Engineer: The target is a cupin domain protein from Alphaproteobacteria, or possibly one domain of it: MFELDMTEGWEPVPDTTGIAQKPLSGNFDEANAQGYRTRCVRVAPGGETDEPFVHAYWEEVFVLEGTLTSKADGTSVTAPAYVIRPPGTPHGPILSEGGCVLIEFQYFSDRSLGMREHLDHMALGESGGAN

The starting minibinder is: GILVSVTQNGKPDARGRLQAPVRVKKGAITFVFEFNLEFQDEILAALARVLADADPADIKVSASVDAGDNQEAKRQFEELKRRVEEIIQ

This is the structural model for those sequences.
Amino acid sequence: MFELDMTEGWEPVPDTTGIAQKPLSGNFDEANAQGYRTRCVRVAPGGETDEPFVHAYWEEVFVLEGTLTSKADGTSVTAPAYVIRPPGTPHGPILSEGGCVLIEFQYFSDRSLGMREHLDHMALGESGGAN
Amino acid sequence: GILVSVTQNGKPDARGRLQAPVRVKKGAITFVFEFNLEFQDEILAALARVLADADPADIKVSASVDAGDNQEAKRQFEELKRRVEEIIQ
Repeated sequence: MFELDMTEGWEPVPDTTGIAQKPLSGNFDEANAQGYRTRCVRVAPGGETDEPFVHAYWEEVFVLEGTLTSKADGTSVTAPAYVIRPPGTPHGPILSEGGCVLIEFQYFSDRSLGMREHLDHMALGESGGAN
Repeated sequence: GILVSVTQNGKPDARGRLQAPVRVKKGAITFVFEFNLEFQDEILAALARVLADADPADIKVSASVDAGDNQEAKRQFEELKRRVEEIIQ
């Protein structure tokens, strides 16, 4: 048993500005499209990503504090909020001008493997896909 | 009451298709349901669960499309709007 420590255990999210994560549970194996993870994500004020993203797993996002903005269309979601995103749905890039705190639940399901193979073929053999 | 908004705008995704998220304001909480055509049924089922304890008379639907001449986006919007309205009834 452990308490959630909001001050320590943060690690940077690769290829982002001002975004850190704290894994909470799971056995996420993205290379094999298996498992799940729950993580806490903290976006510092002005934190952002530069490129849109698409993945083969389901994603559920609980916005606990602050506001998350899509740079693609300027739409925002402000706490308290819940977002559900199916596999293969392009999203982002994101920005949080004031910062935000999220809990994310990310998981593969029986149909995710087919979506993973589709996305891999797009990256290897097709042009113009968002990533 | 409960506000349900269906908004379609902007450019097609990498597959040339547009689908807007459905946003639900229920009490203090905003729920955002993102879609694609492959998992549309699963997302609509999740939407139905959020609305399951609501009286249809308390639900207001706001729908907005700004897709210019993109007829596929307009068609996708109308189909999504229709399915959302069916859930509410």

How does it sit?

Analyst: All structures and effects here are predictions, with no measurements behind them. The binder's third strand pairs with the target's backbone from Pro80 to Ile84, and binder Glu34 forms a salt bridge with target Arg85. Further along, binder Phe39, Glu42 and Ile43 gather around target Trp58.

Engineer: Binder Val32 rests on target Val83, and binder Phe39 on target Trp58, Pro86, Pro87 and Arg111. Do Val32→Asp and Phe39→Tyr improve binding?

Analyst: No, predicted binding is far worse. Both keep their contacts, and binder Ala14 gains some, so contacts don't explain it. A charge against nonpolar target Val83 may be costly. The start remains the template.

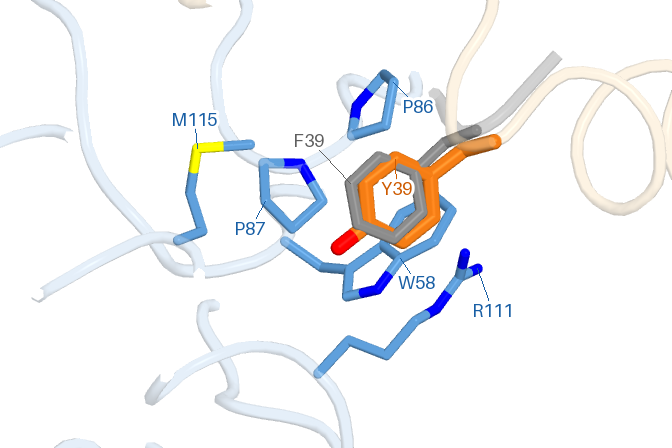
Phe39→Tyr near target Trp58, Pro86 and Arg111, with the old side chain gray, the new one orange and target residues blue. Dashes in these pictures mark polar contacts in a single prediction; some don't hold up in repeat predictions, and the text doesn't count them.

Engineer: Next come Ala28→Glu, Phe31→Leu, Phe33→Arg and Glu34→Asp. The old residues meet target Pro80 (faintly), Tyr82, Ile84 and Arg85 respectively. Improvement or regression?

Analyst: A large predicted regression, with no reliable placement on the target. Putting a charge where a ring covered target Ile84 is one suspect.

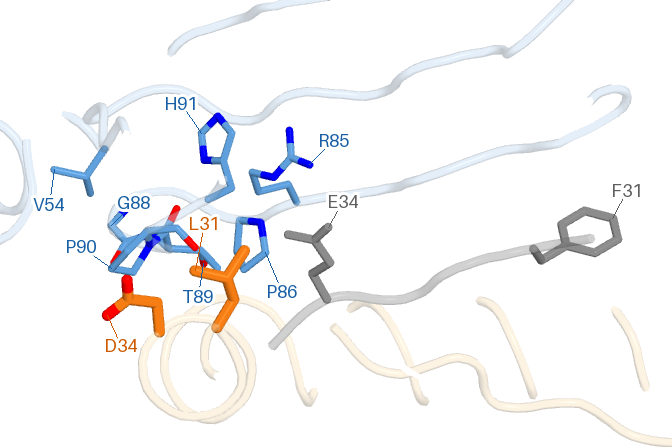
Glu34→Asp and Phe31→Leu, overlaid on the earlier pose, with target Arg85, Pro86 and Thr89.

Engineer: Binder Ala14 has no lasting contact, while Phe31 lies on target Tyr82. What happens with Ala14→Phe and Phe31→Glu?

Analyst: Predicted binding deteriorates sharply, and the pose becomes uncertain. Glutamate may be a poor partner for that tyrosine, or the added ring may crowd the binder's loop.

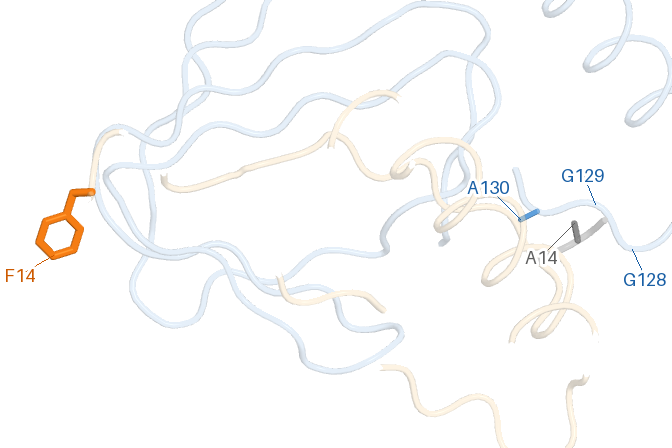
Ala14→Phe, overlaid on the earlier pose, near target Gly128, Gly129 and Ala130.

Engineer: Binder Val32 and Glu34 both touch target Val83, and Glu34 pairs with target Arg85. Would Val32→Arg with Glu34→Leu outcompete the template?

Analyst: No, it is predicted to lose badly. The backbone pairing survives, but the pose moves and the salt bridge disappears. Replacing an acid and adding a base plausibly suits target Arg85 poorly.

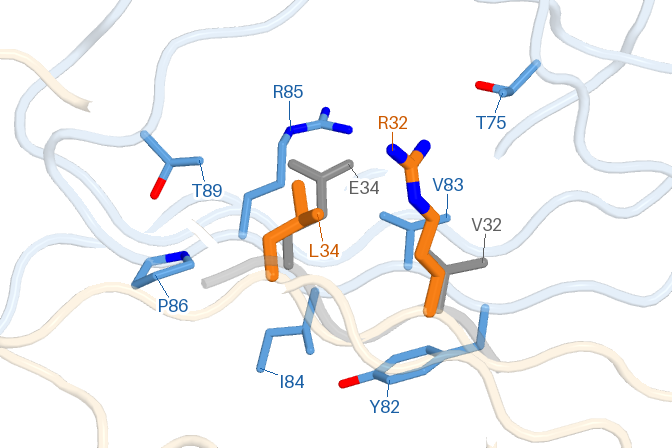
Glu34→Leu and Val32→Arg beside target Val83 and Arg85.

Engineer: Take Val32→Tyr, Phe33→Val, Phe35→Ile and Phe39→Met. The originals touch target Val83, Ile84, Pro86 (lightly) and the Trp58 patch respectively. Is this variant worse?

Analyst: Yes, far worse in prediction, with no dependable pose. Removing these phenylalanines probably strips away nonpolar packing.

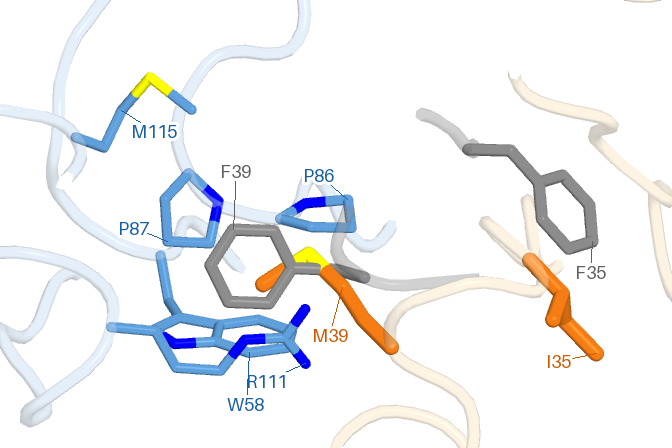
Phe39→Met and Phe35→Ile with target Trp58, Pro86 and Pro87.

Engineer: Binder Lys11 has no stable contact, Ala28 grazes target Pro80, Ile29 rests on it, and Phe31 meets target Tyr82. Do Lys11→Arg, Ala28→Asp, Ile29→Phe and Phe31→Tyr give a stronger partner?

Analyst: Yes, a stronger predicted partner, and it becomes the template. Phe29 spreads over target Pro80, Ala81 and Tyr82, while Arg11 reaches target Pro90, His91 and the Gly92 backbone. Asp28 and Tyr31 keep the old contacts. Broader coverage may help, though no swap is isolated.

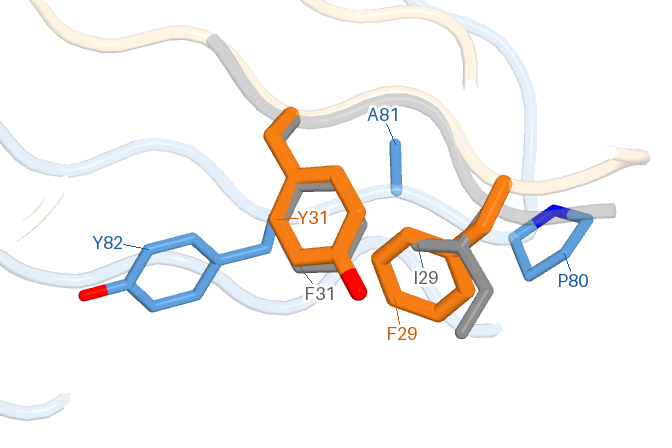
Ile29→Phe and Phe31→Tyr against target Pro80, Ala81 and Tyr82.

Engineer: Binder Glu34 still pairs with target Arg85, and Phe39 covers the Trp58 patch. Do Glu34→Gln and Phe39→His improve binding?

Analyst: No, predicted binding is worse. Gln34 offers target Arg85 a hydrogen bond in place of the salt bridge, and the smaller, more polar His39 loses target Arg111. Either could matter.

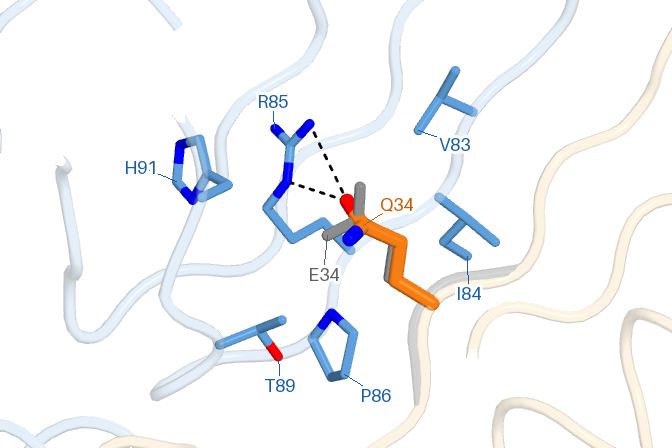
Glu34→Gln near target Val83, Arg85 and Thr89.

Engineer: Consider Arg15→Val, Arg23→Gln, Glu34→Phe and Phe39→Val. The originals meet target His118, the Ser76 backbone, Arg85 and the Trp58 patch respectively. Improvement or regression?

Analyst: A predicted regression. Val15 keeps target His118, but Gln23 and Val39 lose their hold, and Phe34 packs without a salt bridge. Valine seems too short to replace the ring at 39.

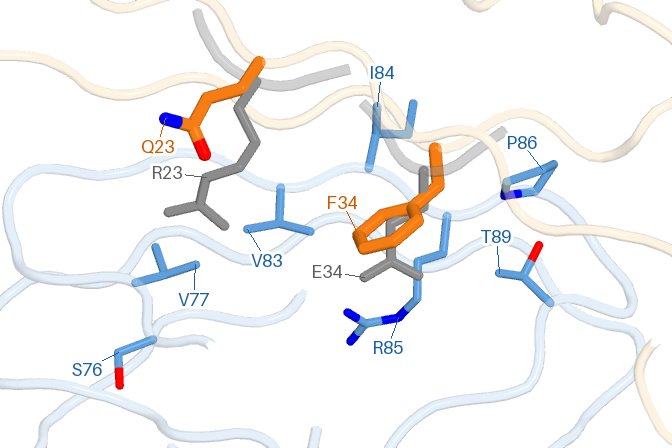
Glu34→Phe and Arg23→Gln with target Ser76, Val83 and Arg85.

Engineer: What happens with Asn9→Thr, Arg15→Asn, Tyr31→Phe and Phe39→Tyr? The old residues meet target Asp73 (faintly), His118, Tyr82 and the Trp58 patch.

Analyst: Predicted binding stays about level, so the template stands. Both rings keep their partners, while Thr9 and Asn15 make little contact. Tyr39 looks tolerable, which suggests Asp32 was the first variant's problem, although the backgrounds differ.

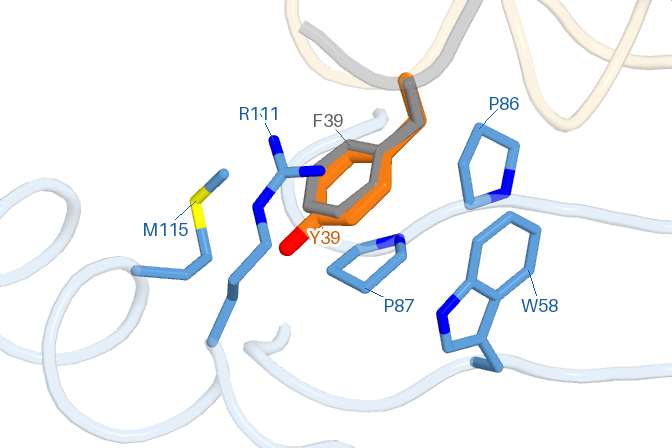
Phe39→Tyr among target Trp58, Pro86, Pro87 and Arg111.

Engineer: Binder Pro12 and Asp28 skim target Pro90 and Pro80, Phe29 covers target Pro80 to Tyr82, and Glu42 meets target Trp58 and Arg111. Would Pro12→Arg, Asp28→Phe, Phe29→Arg and Glu42→Ala outcompete the template?

Analyst: No, the predictions put it far behind. Phe28 settles on target Pro80, but Arg29 hardly reaches it, Arg12 adds little, and Ala42 loses both partners. The new ring apparently cannot offset the lost packing and salt bridge.

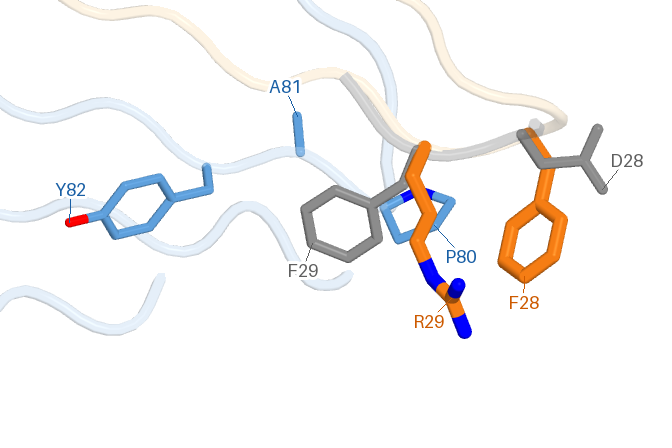
Phe29→Arg and Asp28→Phe beside target Pro80, Ala81 and Tyr82.

Engineer: Binder Ile43 nestles against target Trp58, Ile84 and Pro86, and Glu34 pairs with target Arg85. Is Glu34→Tyr with Ile43→Phe worse?

Analyst: Yes, much worse as modelled. Tyr34 packs but forms no salt bridge, and Phe43 makes no consistent contact. A rigid ring may not fit isoleucine's space.

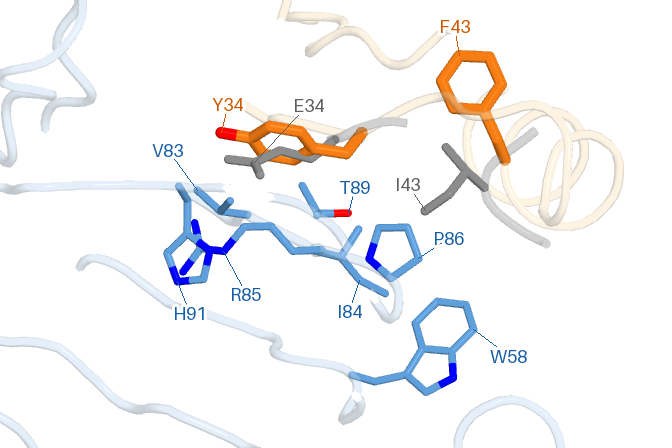
Glu34→Tyr and Ile43→Phe with target Trp58, Ile84 and Arg85.

Engineer: Binder Arg11 touches target Pro90 to Gly92, and Ile43 the nonpolar patch around target Ile84. Do Arg11→Met and Ile43→Lys give a stronger partner?

Analyst: No, a far weaker one in prediction, without a settled pose. Burying lysine's charge in that patch is a plausible cause.

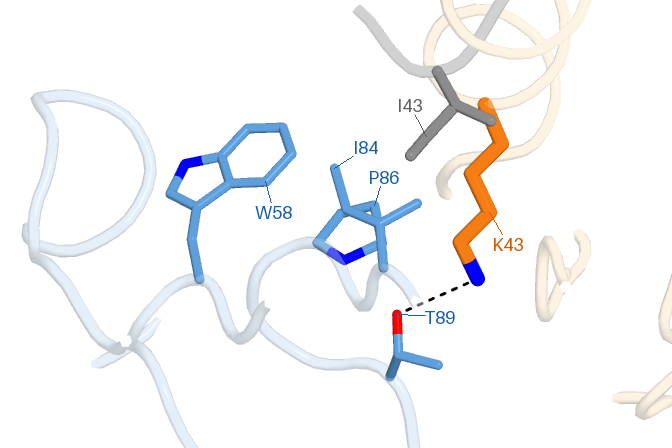
Ile43→Lys near target Trp58, Ile84 and Pro86.

Engineer: Binder Thr30 makes backbone hydrogen bonds to target Pro80 and Tyr82, and Phe33 covers target Ile84. Do Thr30→Ile and Phe33→Trp improve binding?

Analyst: No, predicted binding is far worse and the placement is unreliable. Extra bulk may disturb the strand pairing.

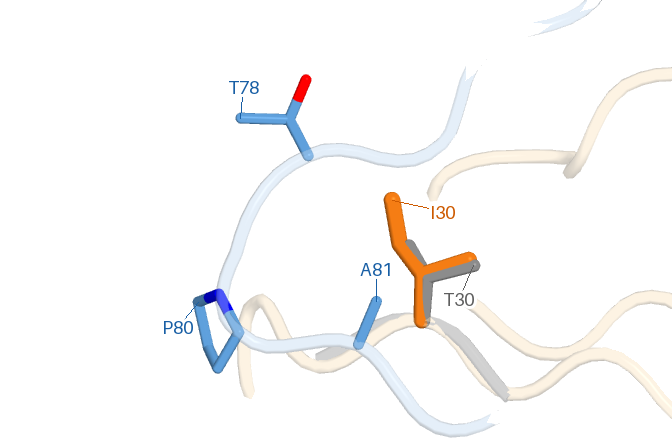
Thr30→Ile beside target Thr78, Pro80 and Ala81.

Engineer: Binder Phe29 spans target Pro80 to Tyr82, and Glu42 meets target Trp58 and Arg111. Are Phe29→Tyr and Glu42→Thr an improvement or a regression?

Analyst: A predicted regression. Tyr29 keeps only target Pro80, and Thr42 keeps Trp58 but loses the salt bridge. Both the hydroxyl on the ring and the missing charge could contribute.

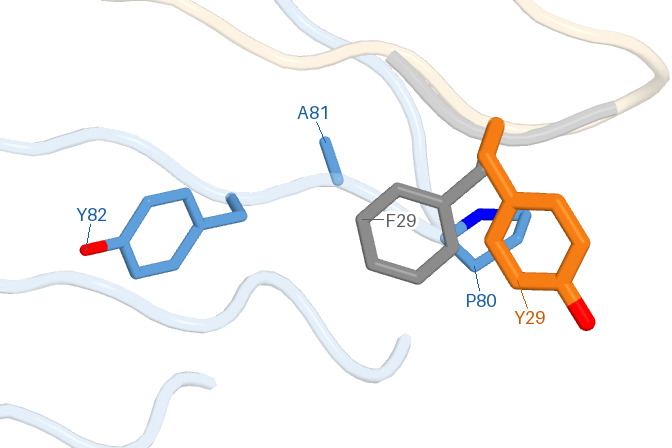
Phe29→Tyr against target Pro80, Ala81 and Tyr82.

Engineer: What happens with Arg15→Gln, Phe29→Lys, Val32→Leu and Glu38→Ala? The originals contact target His118, Pro80 to Tyr82, Val83 and, through the binder's backbone, Arg111.

Analyst: Predicted binding falls steeply, and no trustworthy pose emerges. Lysine probably replaces the flat ring poorly, and leucine favors strands less than valine does.

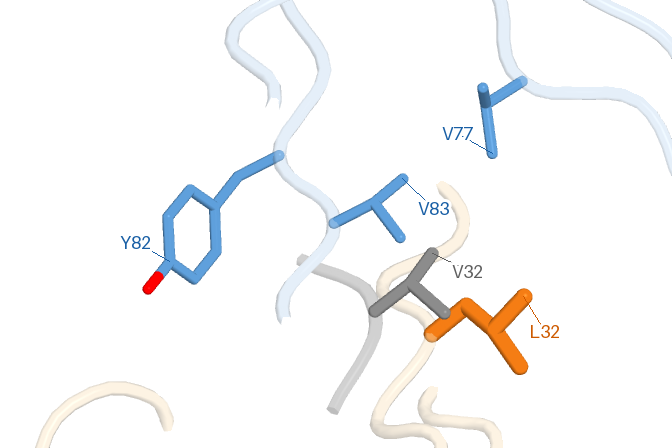
Val32→Leu near target Val77, Tyr82 and Val83.

Engineer: Binder Arg17, in a loop, and Pro21, in the second strand, have no lasting target contact. Would Arg17→Glu with Pro21→Thr outcompete the template?

Analyst: Yes, it is predicted to, and it becomes the template. Neither new residue holds the target, so the effect looks indirect; threonine may steady the strand better than proline. Binder Ala14, Arg15 and Phe35 gain target Met122, Met115 and Pro86 respectively, while Arg11 and Ala14 give up some contacts around target Gly88 to Gly92.

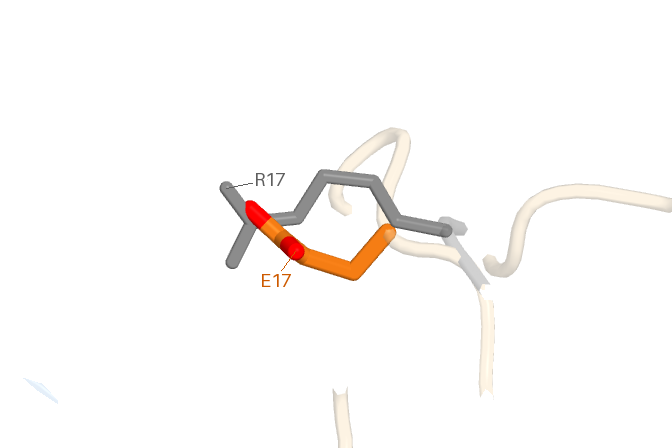
Arg17→Glu, with no target residue close enough to draw.

Engineer: Take Arg15→Asn, Gln19→Arg, Phe29→Val and Phe39→His. The originals meet target Met115 and His118, Pro90, the Phe62 and Tyr82 patch, and the Trp58 patch respectively. Is this variant worse?

Analyst: Yes, predicted to be far worse. Asn15 loses contact and Arg19 only brushes the target. Val29 keeps just target Pro80, and His39 keeps the prolines and gains a hydrogen bond but leaves Trp58. Shrinking both nonpolar patches is the likely cost.

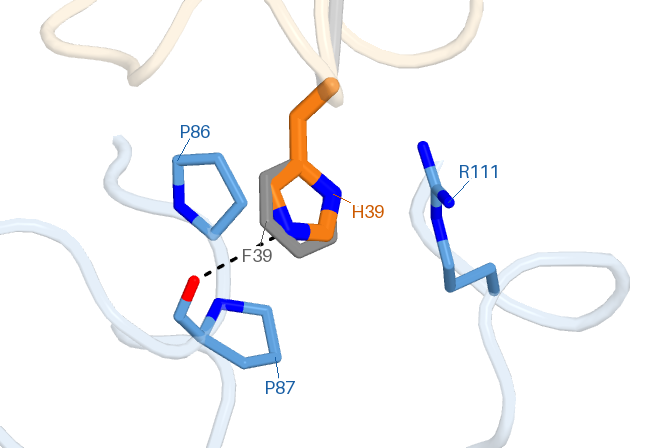
Phe39→His, with the old binder overlaid on the new pose, near target Pro86, Pro87 and Arg111.

Engineer: Which design comes out best overall?

Analyst: The one carrying Lys11→Arg, Arg17→Glu, Pro21→Thr, Ala28→Asp, Ile29→Phe and Phe31→Tyr. It is predicted to bind far better than the start, with a confidently modelled interface: GILVSVTQNGRPDARGELQATVRVKKGDFTYVFEFNLEFQDEILAALARVLADADPADIKVSASVDAGDNQEAKRQFEELKRRVEEIIQ

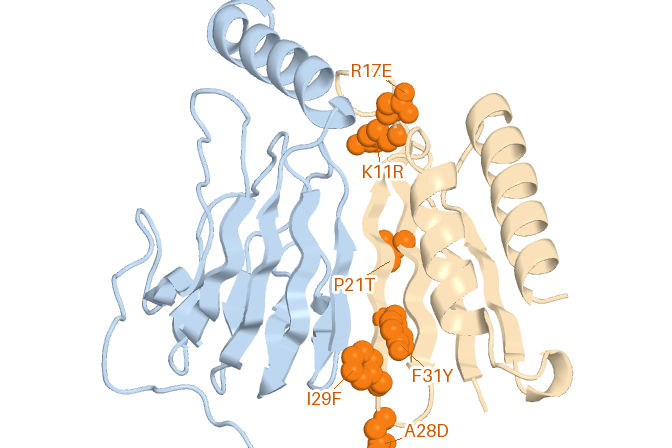
The whole final complex, with the target pale blue, the binder pale orange and side chains differing from the start as orange spheres.

Engineer: So what does this target want?

Analyst: The predictions favor a binder strand paired with target Pro80 to Ile84, carrying phenylalanine at 29, phenylalanine or tyrosine at 31, valine at 32 and phenylalanine at 33. Around target Trp58 and Pro86, they favor phenylalanine, or perhaps tyrosine, at binder position 39 and isoleucine at 43. Glutamates at 34 and 42 match target Arg85 and Arg111. Since swaps came in groups, each preference is an inference, but the predictions argue against charges on the nonpolar patches, smaller side chains at 29 and 39, extra bulk at 33 or 43, and giving up either salt bridge.